# Editing a minibinder against a DUF4391 domain-containing protein

The target is a DUF4391 domain-containing protein from Methanomassiliicoccales.

Target sequence: MSFGLPPSTEVSRQLPKKAIIERFGLSGKERTKFDSTIHRITISNEVSPRTVNIPEGKDVKSIFVLKVELQDEDYDEKVISLLLRLIEQNMVLVLESGARYRPIAFREVLIQGDWTQDLDLHLNGLDMDDVWEDLIKQVGNIVVEEGNDLDSQIAIDEECRKLDSQIEKLRKKMSSEKQPRRKRELYSQLKELESKRASIRIGDDVSCV

Starting binder sequence: MTKSQKQRRLDRAFVATYDALAELNAAVSERSGGGNSPEVRAAKRAIFQLKRKALSIYVFVAARIDRLPVDPDDDDD

This is the structural model for those sequences.
Amino acid sequence: MSFGLPPSTEVSRQLPKKAIIERFGLSGKERTKFDSTIHRITISNEVSPRTVNIPEGKDVKSIFVLKVELQDEDYDEKVISLLLRLIEQNMVLVLESGARYRPIAFREVLIQGDWTQDLDLHLNGLDMDDVWEDLIKQVGNIVVEEGNDLDSQIAIDEECRKLDSQIEKLRKKMSSEKQPRRKRELYSQLKELESKRASIRIGDDVSCV
Amino acid sequence: MTKSQKQRRLDRAFVATYDALAELNAAVSERSGGGNSPEVRAAKRAIFQLKRKALSIYVFVAARIDRLPVDPDDDDD
């Protein structure tokens, strides 16, 4: 089975990467980065009422899984985001590097799962809308807290991720700063970010819930 | 038509569509060299959206053709 999905969903069709790259009006640098990041794109699965016994949703009619063979495991997220933007379909990308896979989806922001040797996706839900939301949760290991919907939970998780990244960068910058006045300024900024991060708690009544 | 013939026809139609949209985009780009009016920006966005739609259609049709049975005399995989 492809990535744990039913055999009835399986497809094996390579997309014409060269035709896409050359004709979307990408800059020379963008084309080079796209080509140096992505080796091959293959339609791996189609999930729809035609391939599984799940009725279509109000918004979601079909879901596609695309396997993306990478040139290098250390890829540029902008290239992956570009690919998701170029194809107007509900898609899960499965990045492949060596014998490892990483599921990717887009819902307001780029949602990146974990690298694994054994990607096992499940189809759960009463219709394709439910299945799509559940797949997004599987990709991102998202737990929707009580009182939130998927989109609000994604926004909260993304804010936490950004704050954690900023805090880590600031800690490194502060540890290498030699001037005492600048070090104190960085420390003050760090404390502000840490306070903001601590105010974000799963299940809180604060406005970021 | 065989599965292989359908796949080749789809690929040719997709390339031809993209070539036509690229030509249209080039015509718009020539005008943008003297300015980037709201109308020019809107035209470029529209052409970009047409390319996205064409690729979305390709994915849909390609998946459906791929699931068809392979003809016994077809040399393609």
């Amino acid at each position: 089975m492809s990535f744990g999905l039913p055999p009835s969903t399986e497809v094996s069709r390579q997309l014409p990467k060269k035709a896409i790259i050359e004709r979307f009006g990408l800059s020379g640098k963008e084309r080079t980065k796209f080509d140096s990041t992505i080796h091959r794109i293959t339609i791996s699965n189609e999930v729809s009422p035609r391939t599984v016994n799940i009725p279509e949703g109000k918004d979601v009619k079909s879901i596609f899984v695309l396997k993306v063979e990478l040139q290098d495991e250390d890829y540029d997220e902008k290239v992956i985001s570009l690919l998701l933007r170029l194809i107007e379909q509900n898609m899960v990308l499965v990045l492949e590097s060596g014998a490892r896979y990483r599921p990717i989806a887009f819902r307001e922001v780029l949602i990146q799962g974990d690298w694994t040797q054994d990607l096992d996706l499940h189809l759960n839900g009463l219709d394709m809308d439910d299945v799509w939301e559940d797949l997004i949760k599987q990709v991102g290991n998202i737990v929707v807290e009580e009182g939130n919907d998927l989109d609000s939970q994604i926004a909260i998780d993304e804010e936490c991720r950004k704050l954690d990244s900023q805090i880590e960068k600031l800690r490194k910058k502060m540890s290498s700063e030699k001037q005492p006045r600048r070090k104190r300024e960085l420390y003050s900024q760090l404390k502000e970010l840490e306070s903001k991060r601590a105010s974000i708690r799963i299940g809180d009544d604060v406005s970021c819930v | 038509m065989t599965k292989s013939q359908k796949q080749r026809r789809l690929d040719r139609a997709f390339v031809a569509t993209y070539d036509a949209l690229a030509e249209l985009n080039a015509a718009v780009s020539e005008r943008s060299g003297g300015g980037n009016s709201p109308e020019v920006r809107a035209a470029k966005r529209a052409i970009f959206q047409l390319k996205r739609k064409a690729l979305s259609i390709y994915v849909f049709v390609a998946a459906r053709i791929d699931r068809l049975p392979v003809d016994p005399d077809d040399d393609d995989d």

All structures and outcomes here come from a structural model, so they are plausible predictions that no measurement has checked.

## 1. Leucine 55 to threonine

Leu55, in the binder's second helix, rests against target Ile20, Phe24, Leu86 and Ile87. With threonine, the variant ranks about the same, and the start remains the working design. Thr55 reaches only Ile87, but binder Phe14 picks up target Ile20, which may offset the loss.

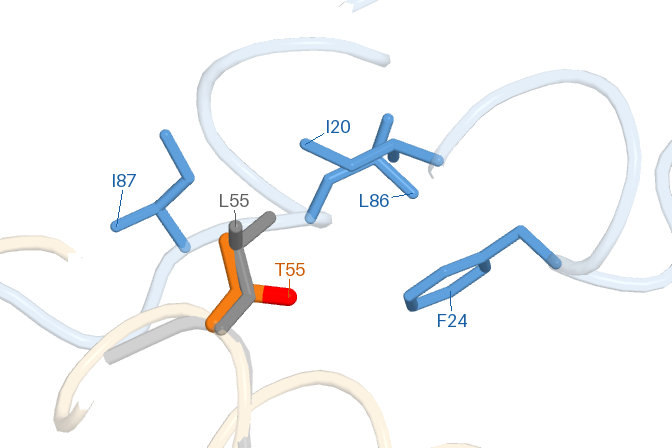
Leucine 55 to threonine, with the old side chain in gray, the new in orange, and target Ile20, Phe24, Leu86 and Ile87 in blue. Only one of the repeated predictions is pictured each time, with dashes for its possible hydrogen bonds; the text follows the consensus of the predictions, so the two can differ.

## 2. Valine 15 to tyrosine and serine 56 to tyrosine

Val15, in the binder's first helix, grazes target Ala19 and Arg23. Ser56, in the second, hydrogen-bonds to target Gln89 and the Glu88 backbone. Together the two tyrosines leave predicted binding essentially unchanged, and neither is kept. Tyr15 lies against target Pro16, Ala19 and Arg23, while Tyr56 trades the hydrogen bonds for packing with Phe64, Glu88 and Met91. Gains and losses may cancel.

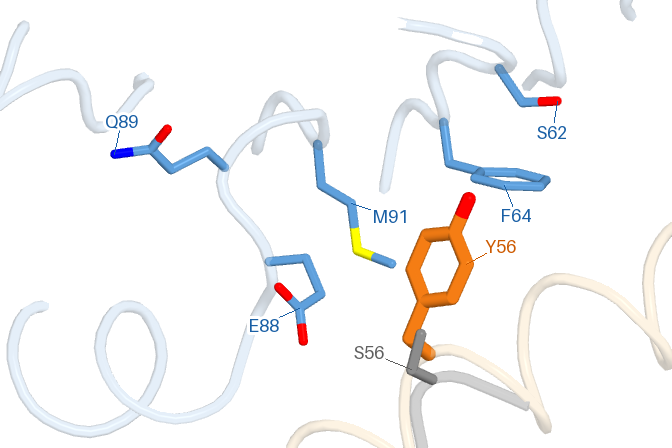
Serine 56 to tyrosine, near target Phe64, Glu88, Gln89 and Met91.

## 3. Serine 56 to asparagine

The same serine, bonded to the target's Glu88–Gln89 loop, now gives way to a larger polar side chain. The calculation strongly disfavors this edit, and it is dropped. No reliable bound structure emerges, so the cause is unclear.

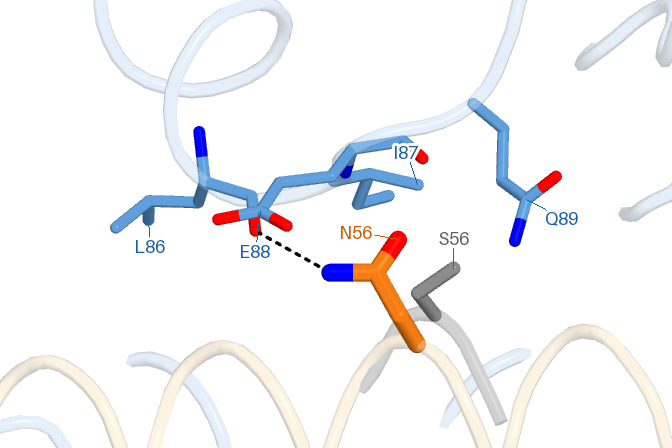
Serine 56 to asparagine, beside target Leu86, Ile87, Glu88 and Gln89.

## 4. Alanine 62 to valine and aspartate 66 to tryptophan

Further along the binder's second helix, Ala62 brushes target Arg13 and Ile43. Asp66 sits against target Val11, Ser12 and Arg13 and hydrogen-bonds to the Ser12 backbone. The pair ranks worse and is set aside. The model cannot place this variant with confidence; added bulk or the loss of aspartate's polar group could be responsible.

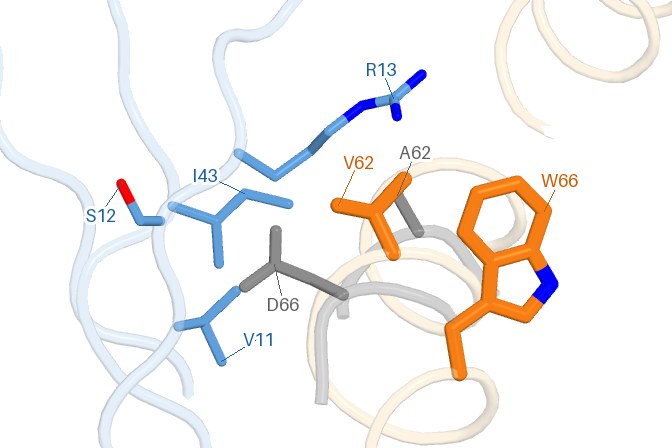
Alanine 62 to valine and aspartate 66 to tryptophan, overlaid on the earlier design's pose with target Val11, Ser12, Arg13 and Ile43.

## 5. Valine 59 to tryptophan

Binder Val59, in the second helix, nestles among the target's hydrophobic Leu15, Ile43, Phe64 and Ile87. Predicted binding is far weaker with tryptophan, so valine stays. There is no dependable pose, but the double ring is probably too large for this pocket.

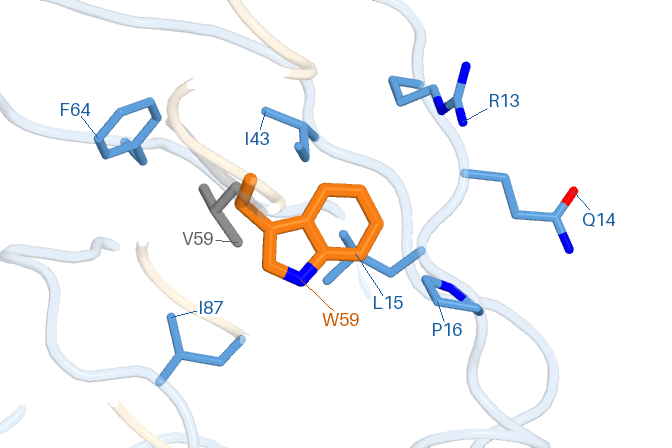
Valine 59 to tryptophan, overlaid on the earlier design's pose among target Leu15, Ile43, Phe64 and Ile87.

## 6. Aspartate 66 to leucine

Binder Asp66, bonded to the target's Ser12 backbone, is now edited alone. Leucine ranks far worse and is discarded. The bound arrangement is uncertain, but since the two side chains are similar in shape, the missing carboxylate is a likely cause.

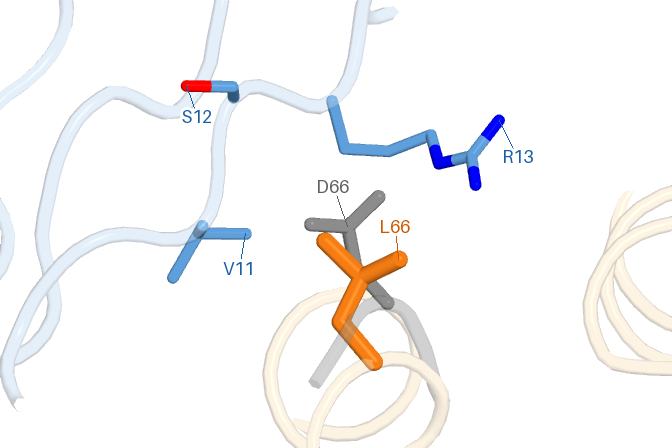
Aspartate 66 to leucine, beside target Val11, Ser12 and Arg13.

## 7. Arginine 64 to histidine

Arg64, in the binder's second helix, forms a salt bridge with target Glu46 but also lies against the positively charged Arg50. Histidine makes little difference to the ranking and is not adopted. It has no lasting target contact, so an attraction and a repulsion may vanish together.

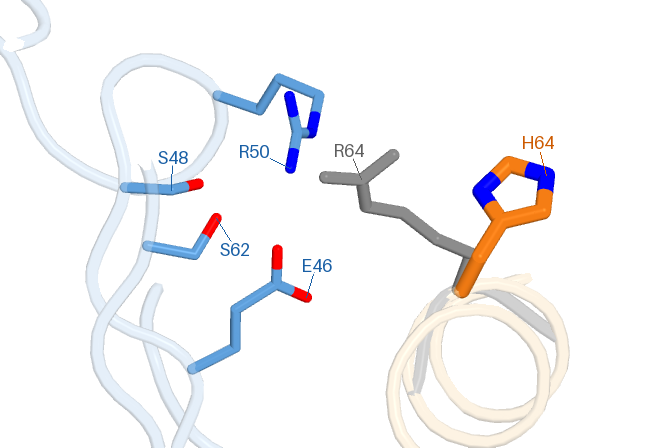
Arginine 64 to histidine, near target Glu46 and Arg50.

## 8. Valine 59 to isoleucine

This edit adds one carbon where binder Val59 meets target Leu15, Ile43, Phe64 and Ile87. The calculation has no clear preference, and the working design stands. Ile59 touches the same residues, suggesting that the pocket accepts slight growth without rewarding it.

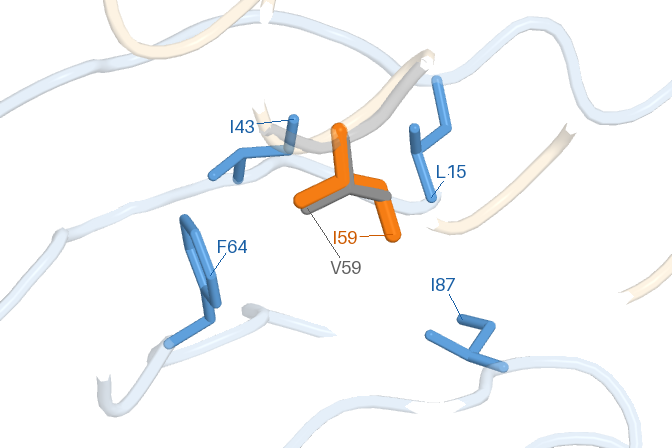
Valine 59 to isoleucine, among target Leu15, Ile43, Phe64 and Ile87.

## 9. Aspartate 19 to glutamate

Asp19, in the binder's first helix, makes a salt bridge with target Arg23. The longer glutamate is disfavored, so aspartate remains. The bridge survives, but distant binder Asp66 loses its hold on target Ser12. The extra length may shift how the binder sits.

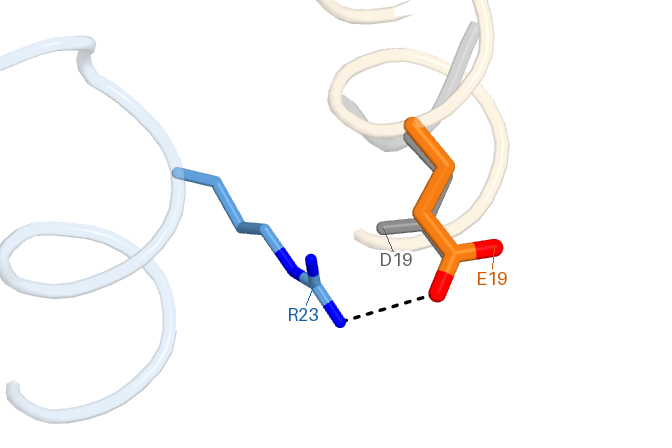
Aspartate 19 to glutamate, with target Arg23.

## 10. Serine 56 to glycine

Glycine removes the binder hydroxyl that bonds to target Glu88 and Gln89. The variant ranks better and becomes the working design. Gly56 keeps a backbone hydrogen bond to Gln89. Nearby, binder Arg52 gains a backbone-to-backbone bond with target Glu88, and binder Lys53 settles against that glutamate.

The helix may fit this loop more closely, though size cannot be the whole explanation, since tyrosine is tolerated in variant 2. Elsewhere, binder Asp11 loses its salt bridge to target Arg13.

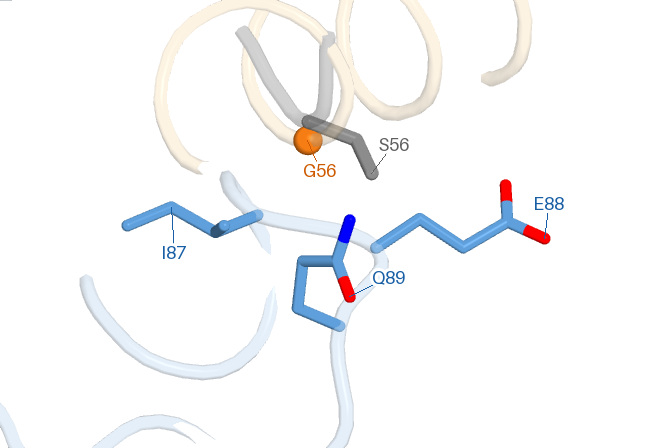
Serine 56 to glycine, beside target Ile87, Glu88 and Gln89.

## 11. Leucine 55 to threonine and aspartate 75 to proline

Binder Leu55 still contacts target Ile20, Phe24, Leu86 and Ile87, while Asp75, in the binder's tail, has no stable target partner. Predicted binding is stronger, and both edits are carried forward.

Thr55 retains only Ile87, while binder Phe14 and Tyr18 reach target Ile20 and binder Arg52 reaches Phe24. Pro75 makes no steady contact. Threonine may leave room for this repacking, but it is neutral alone in variant 1, before Gly56 is present, so neither edit can take the credit.

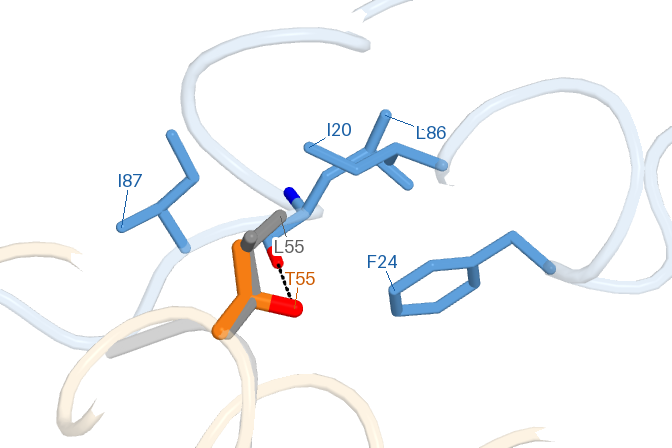
Leucine 55 to threonine, with target Ile20, Phe24, Leu86 and Ile87.

## 12. Valine 15 to tyrosine

Binder Val15, only just touching target Ala19 and Arg23, is edited by itself this time. The ranking hardly moves, and valine stays. Tyr15 again covers target Pro16, Ala19 and Arg23, but binder Gln7 loses a hydrogen bond to target Arg13. More packing need not mean stronger predicted binding.

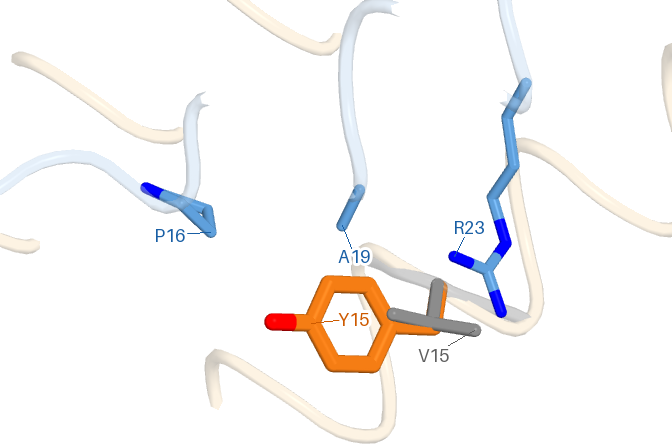
Valine 15 to tyrosine, near target Pro16, Ala19 and Arg23.

## 13. Aspartate 11 to alanine

Asp11, in the binder's first helix, has no persistent target contact in the working design. Alanine is heavily disfavored and is rejected. It makes no steady contact either, while binder Asp66 loses target Val11 and its bond to Ser12. Local contacts do not explain so large an effect, though longer-range attraction to target Arg13 might matter.

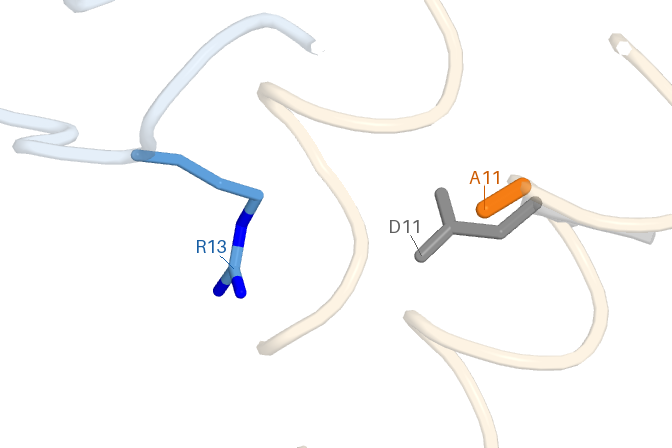
Aspartate 11 to alanine, with target Arg13.

## 14. Tyrosine 18 to glycine and lysine 53 to glycine

Tyr18, in the binder's first helix, leans on target Ile20, Arg23 and Phe24. Lys53, in the second, forms a salt bridge with target Glu88. With two glycines, predicted binding is weaker, and the working design is unchanged. Both positions now scarcely reach the target, and binder Phe48 and Arg52 lose target Phe24. Lost packing, the missing bridge and glycine's tendency to loosen helices could each contribute.

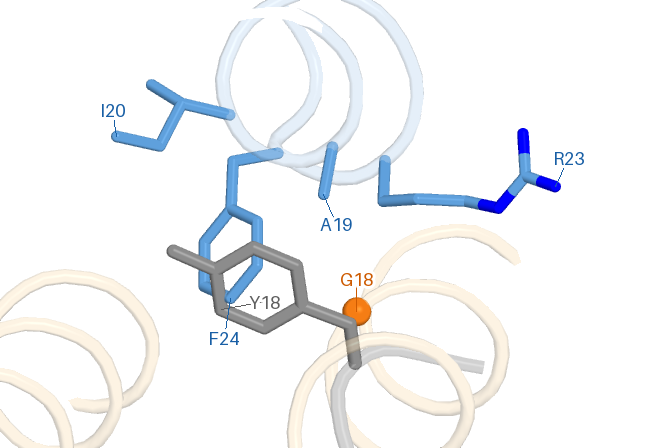
Tyrosine 18 to glycine, near target Ile20, Arg23 and Phe24.

## 15. Tyrosine 18 to isoleucine and aspartate 66 to phenylalanine

Nonpolar residues replace binder Tyr18, which touches target Ile20, Arg23 and Phe24, and binder Asp66, which touches Val11 and Ser12. The variant ranks worse and is not kept. Ile18 retains Arg23 and Phe24; Phe66 keeps both neighbors but lacks the hydrogen bond to Ser12. Variant 6 makes position 66 a suspect, although these two edits are not separated.

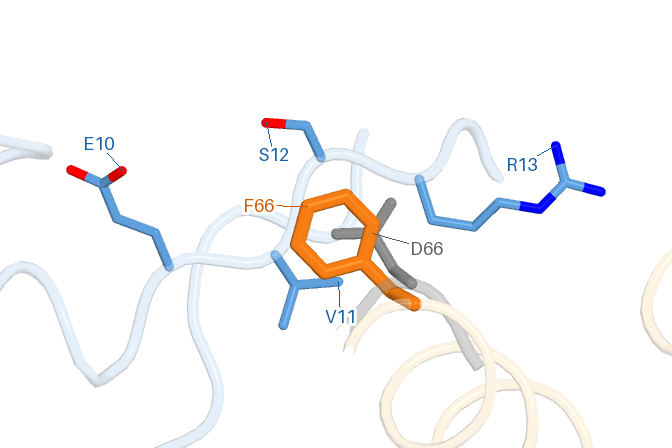
Aspartate 66 to phenylalanine, beside target Val11, Ser12 and Arg13.

## 16. Tyrosine 18 to leucine

A smaller aliphatic side chain replaces the binder ring that meets target Ile20, Arg23 and Phe24. The calculation favors this edit, which joins the working design. Leu18 gives up Ile20 but holds the other two, and binder Asp19 and Lys51 now pack against target Arg23. Leucine suits a helix and may let these neighbors close around the arginine.

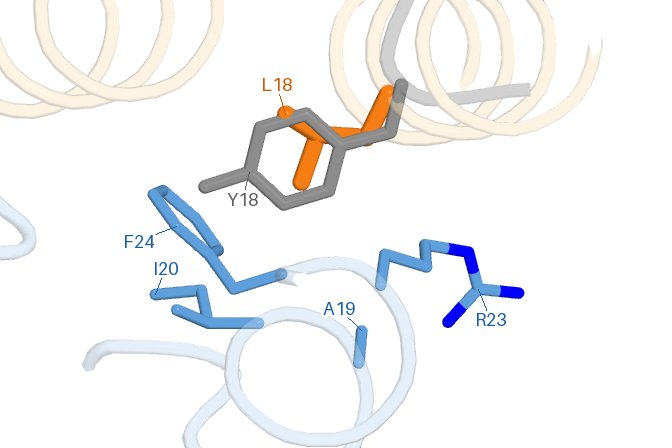
Tyrosine 18 to leucine, near target Ile20, Arg23 and Phe24.

## 17. Alanine 63 to valine

Ala63, in the binder's second helix, touches target Val11. Valine ranks about level with the working design and is left out. It also reaches target Ile43, Glu46 and Phe64, but binder Val59 loses target Leu15, so packing may simply be redistributed.

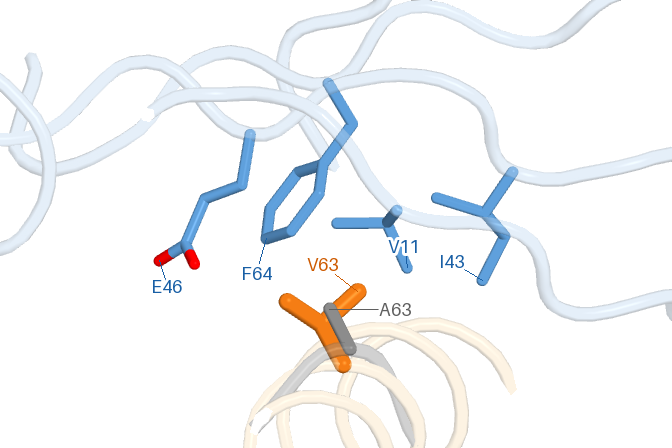
Alanine 63 to valine, among target Val11, Ile43, Glu46 and Phe64.

## 18. Alanine 22 to tyrosine

Ala22, in the binder's first helix, makes glancing contact with target Arg23. Predicted binding is much the same with tyrosine, so alanine stays. The ring rests on Arg23, a gain perhaps balanced by binder Val59 again losing target Leu15.

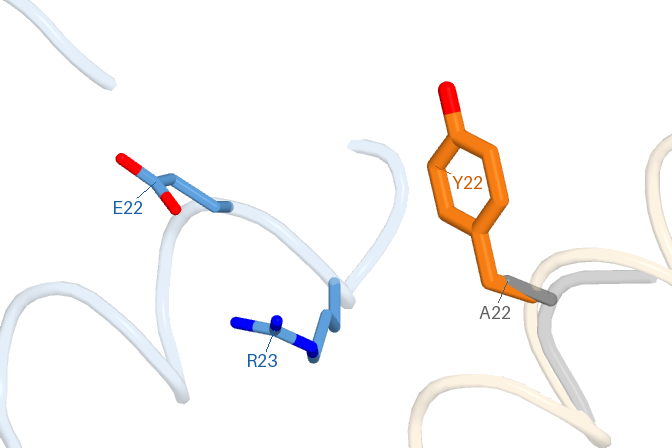
Alanine 22 to tyrosine, beside target Glu22 and Arg23.

## The final design and what the target wants

The best design overall is variant 16, which ranks far better than the start. It carries tyrosine 18 to leucine, leucine 55 to threonine, serine 56 to glycine and aspartate 75 to proline.

Final binder sequence: MTKSQKQRRLDRAFVATLDALAELNAAVSERSGGGNSPEVRAAKRAIFQLKRKATGIYVFVAARIDRLPVDPDDPDD

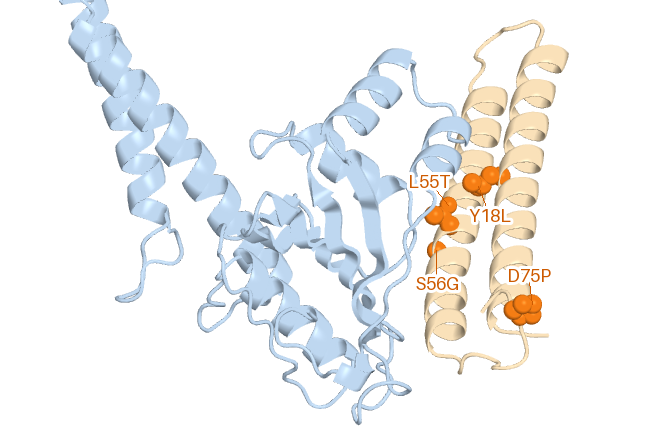
The whole final complex, with the target in pale blue, the binder in pale orange and side chains that differ from the start as orange spheres.

The predictions favor modestly sized hydrophobic residues at two binder positions: valine or isoleucine at 59, facing target Leu15, Ile43 and Phe64, and leucine at 18, facing Arg23 and Phe24. Binder Phe14, Phe48, Tyr58 and Phe60 add aromatic packing, though no variant tests them. Threonine is sufficient at 55.

Around this core, the calculation prefers glycine at binder position 56, against the target's Glu88–Gln89 loop, where binder Arg52 and Lys53 form salt bridges. It also favors three binder aspartates: Asp19 for target Arg23, Asp66 for the Ser12 backbone, and Asp11 despite its lack of a steady contact.

The predictions argue against tryptophan at 59, asparagine at 56, glutamate at 19, alanine at 11, hydrophobic residues at 66, and paired glycines at 18 and 53. The larger side chains tried at 15, 22 and 63 add contacts without a clear gain in predicted binding.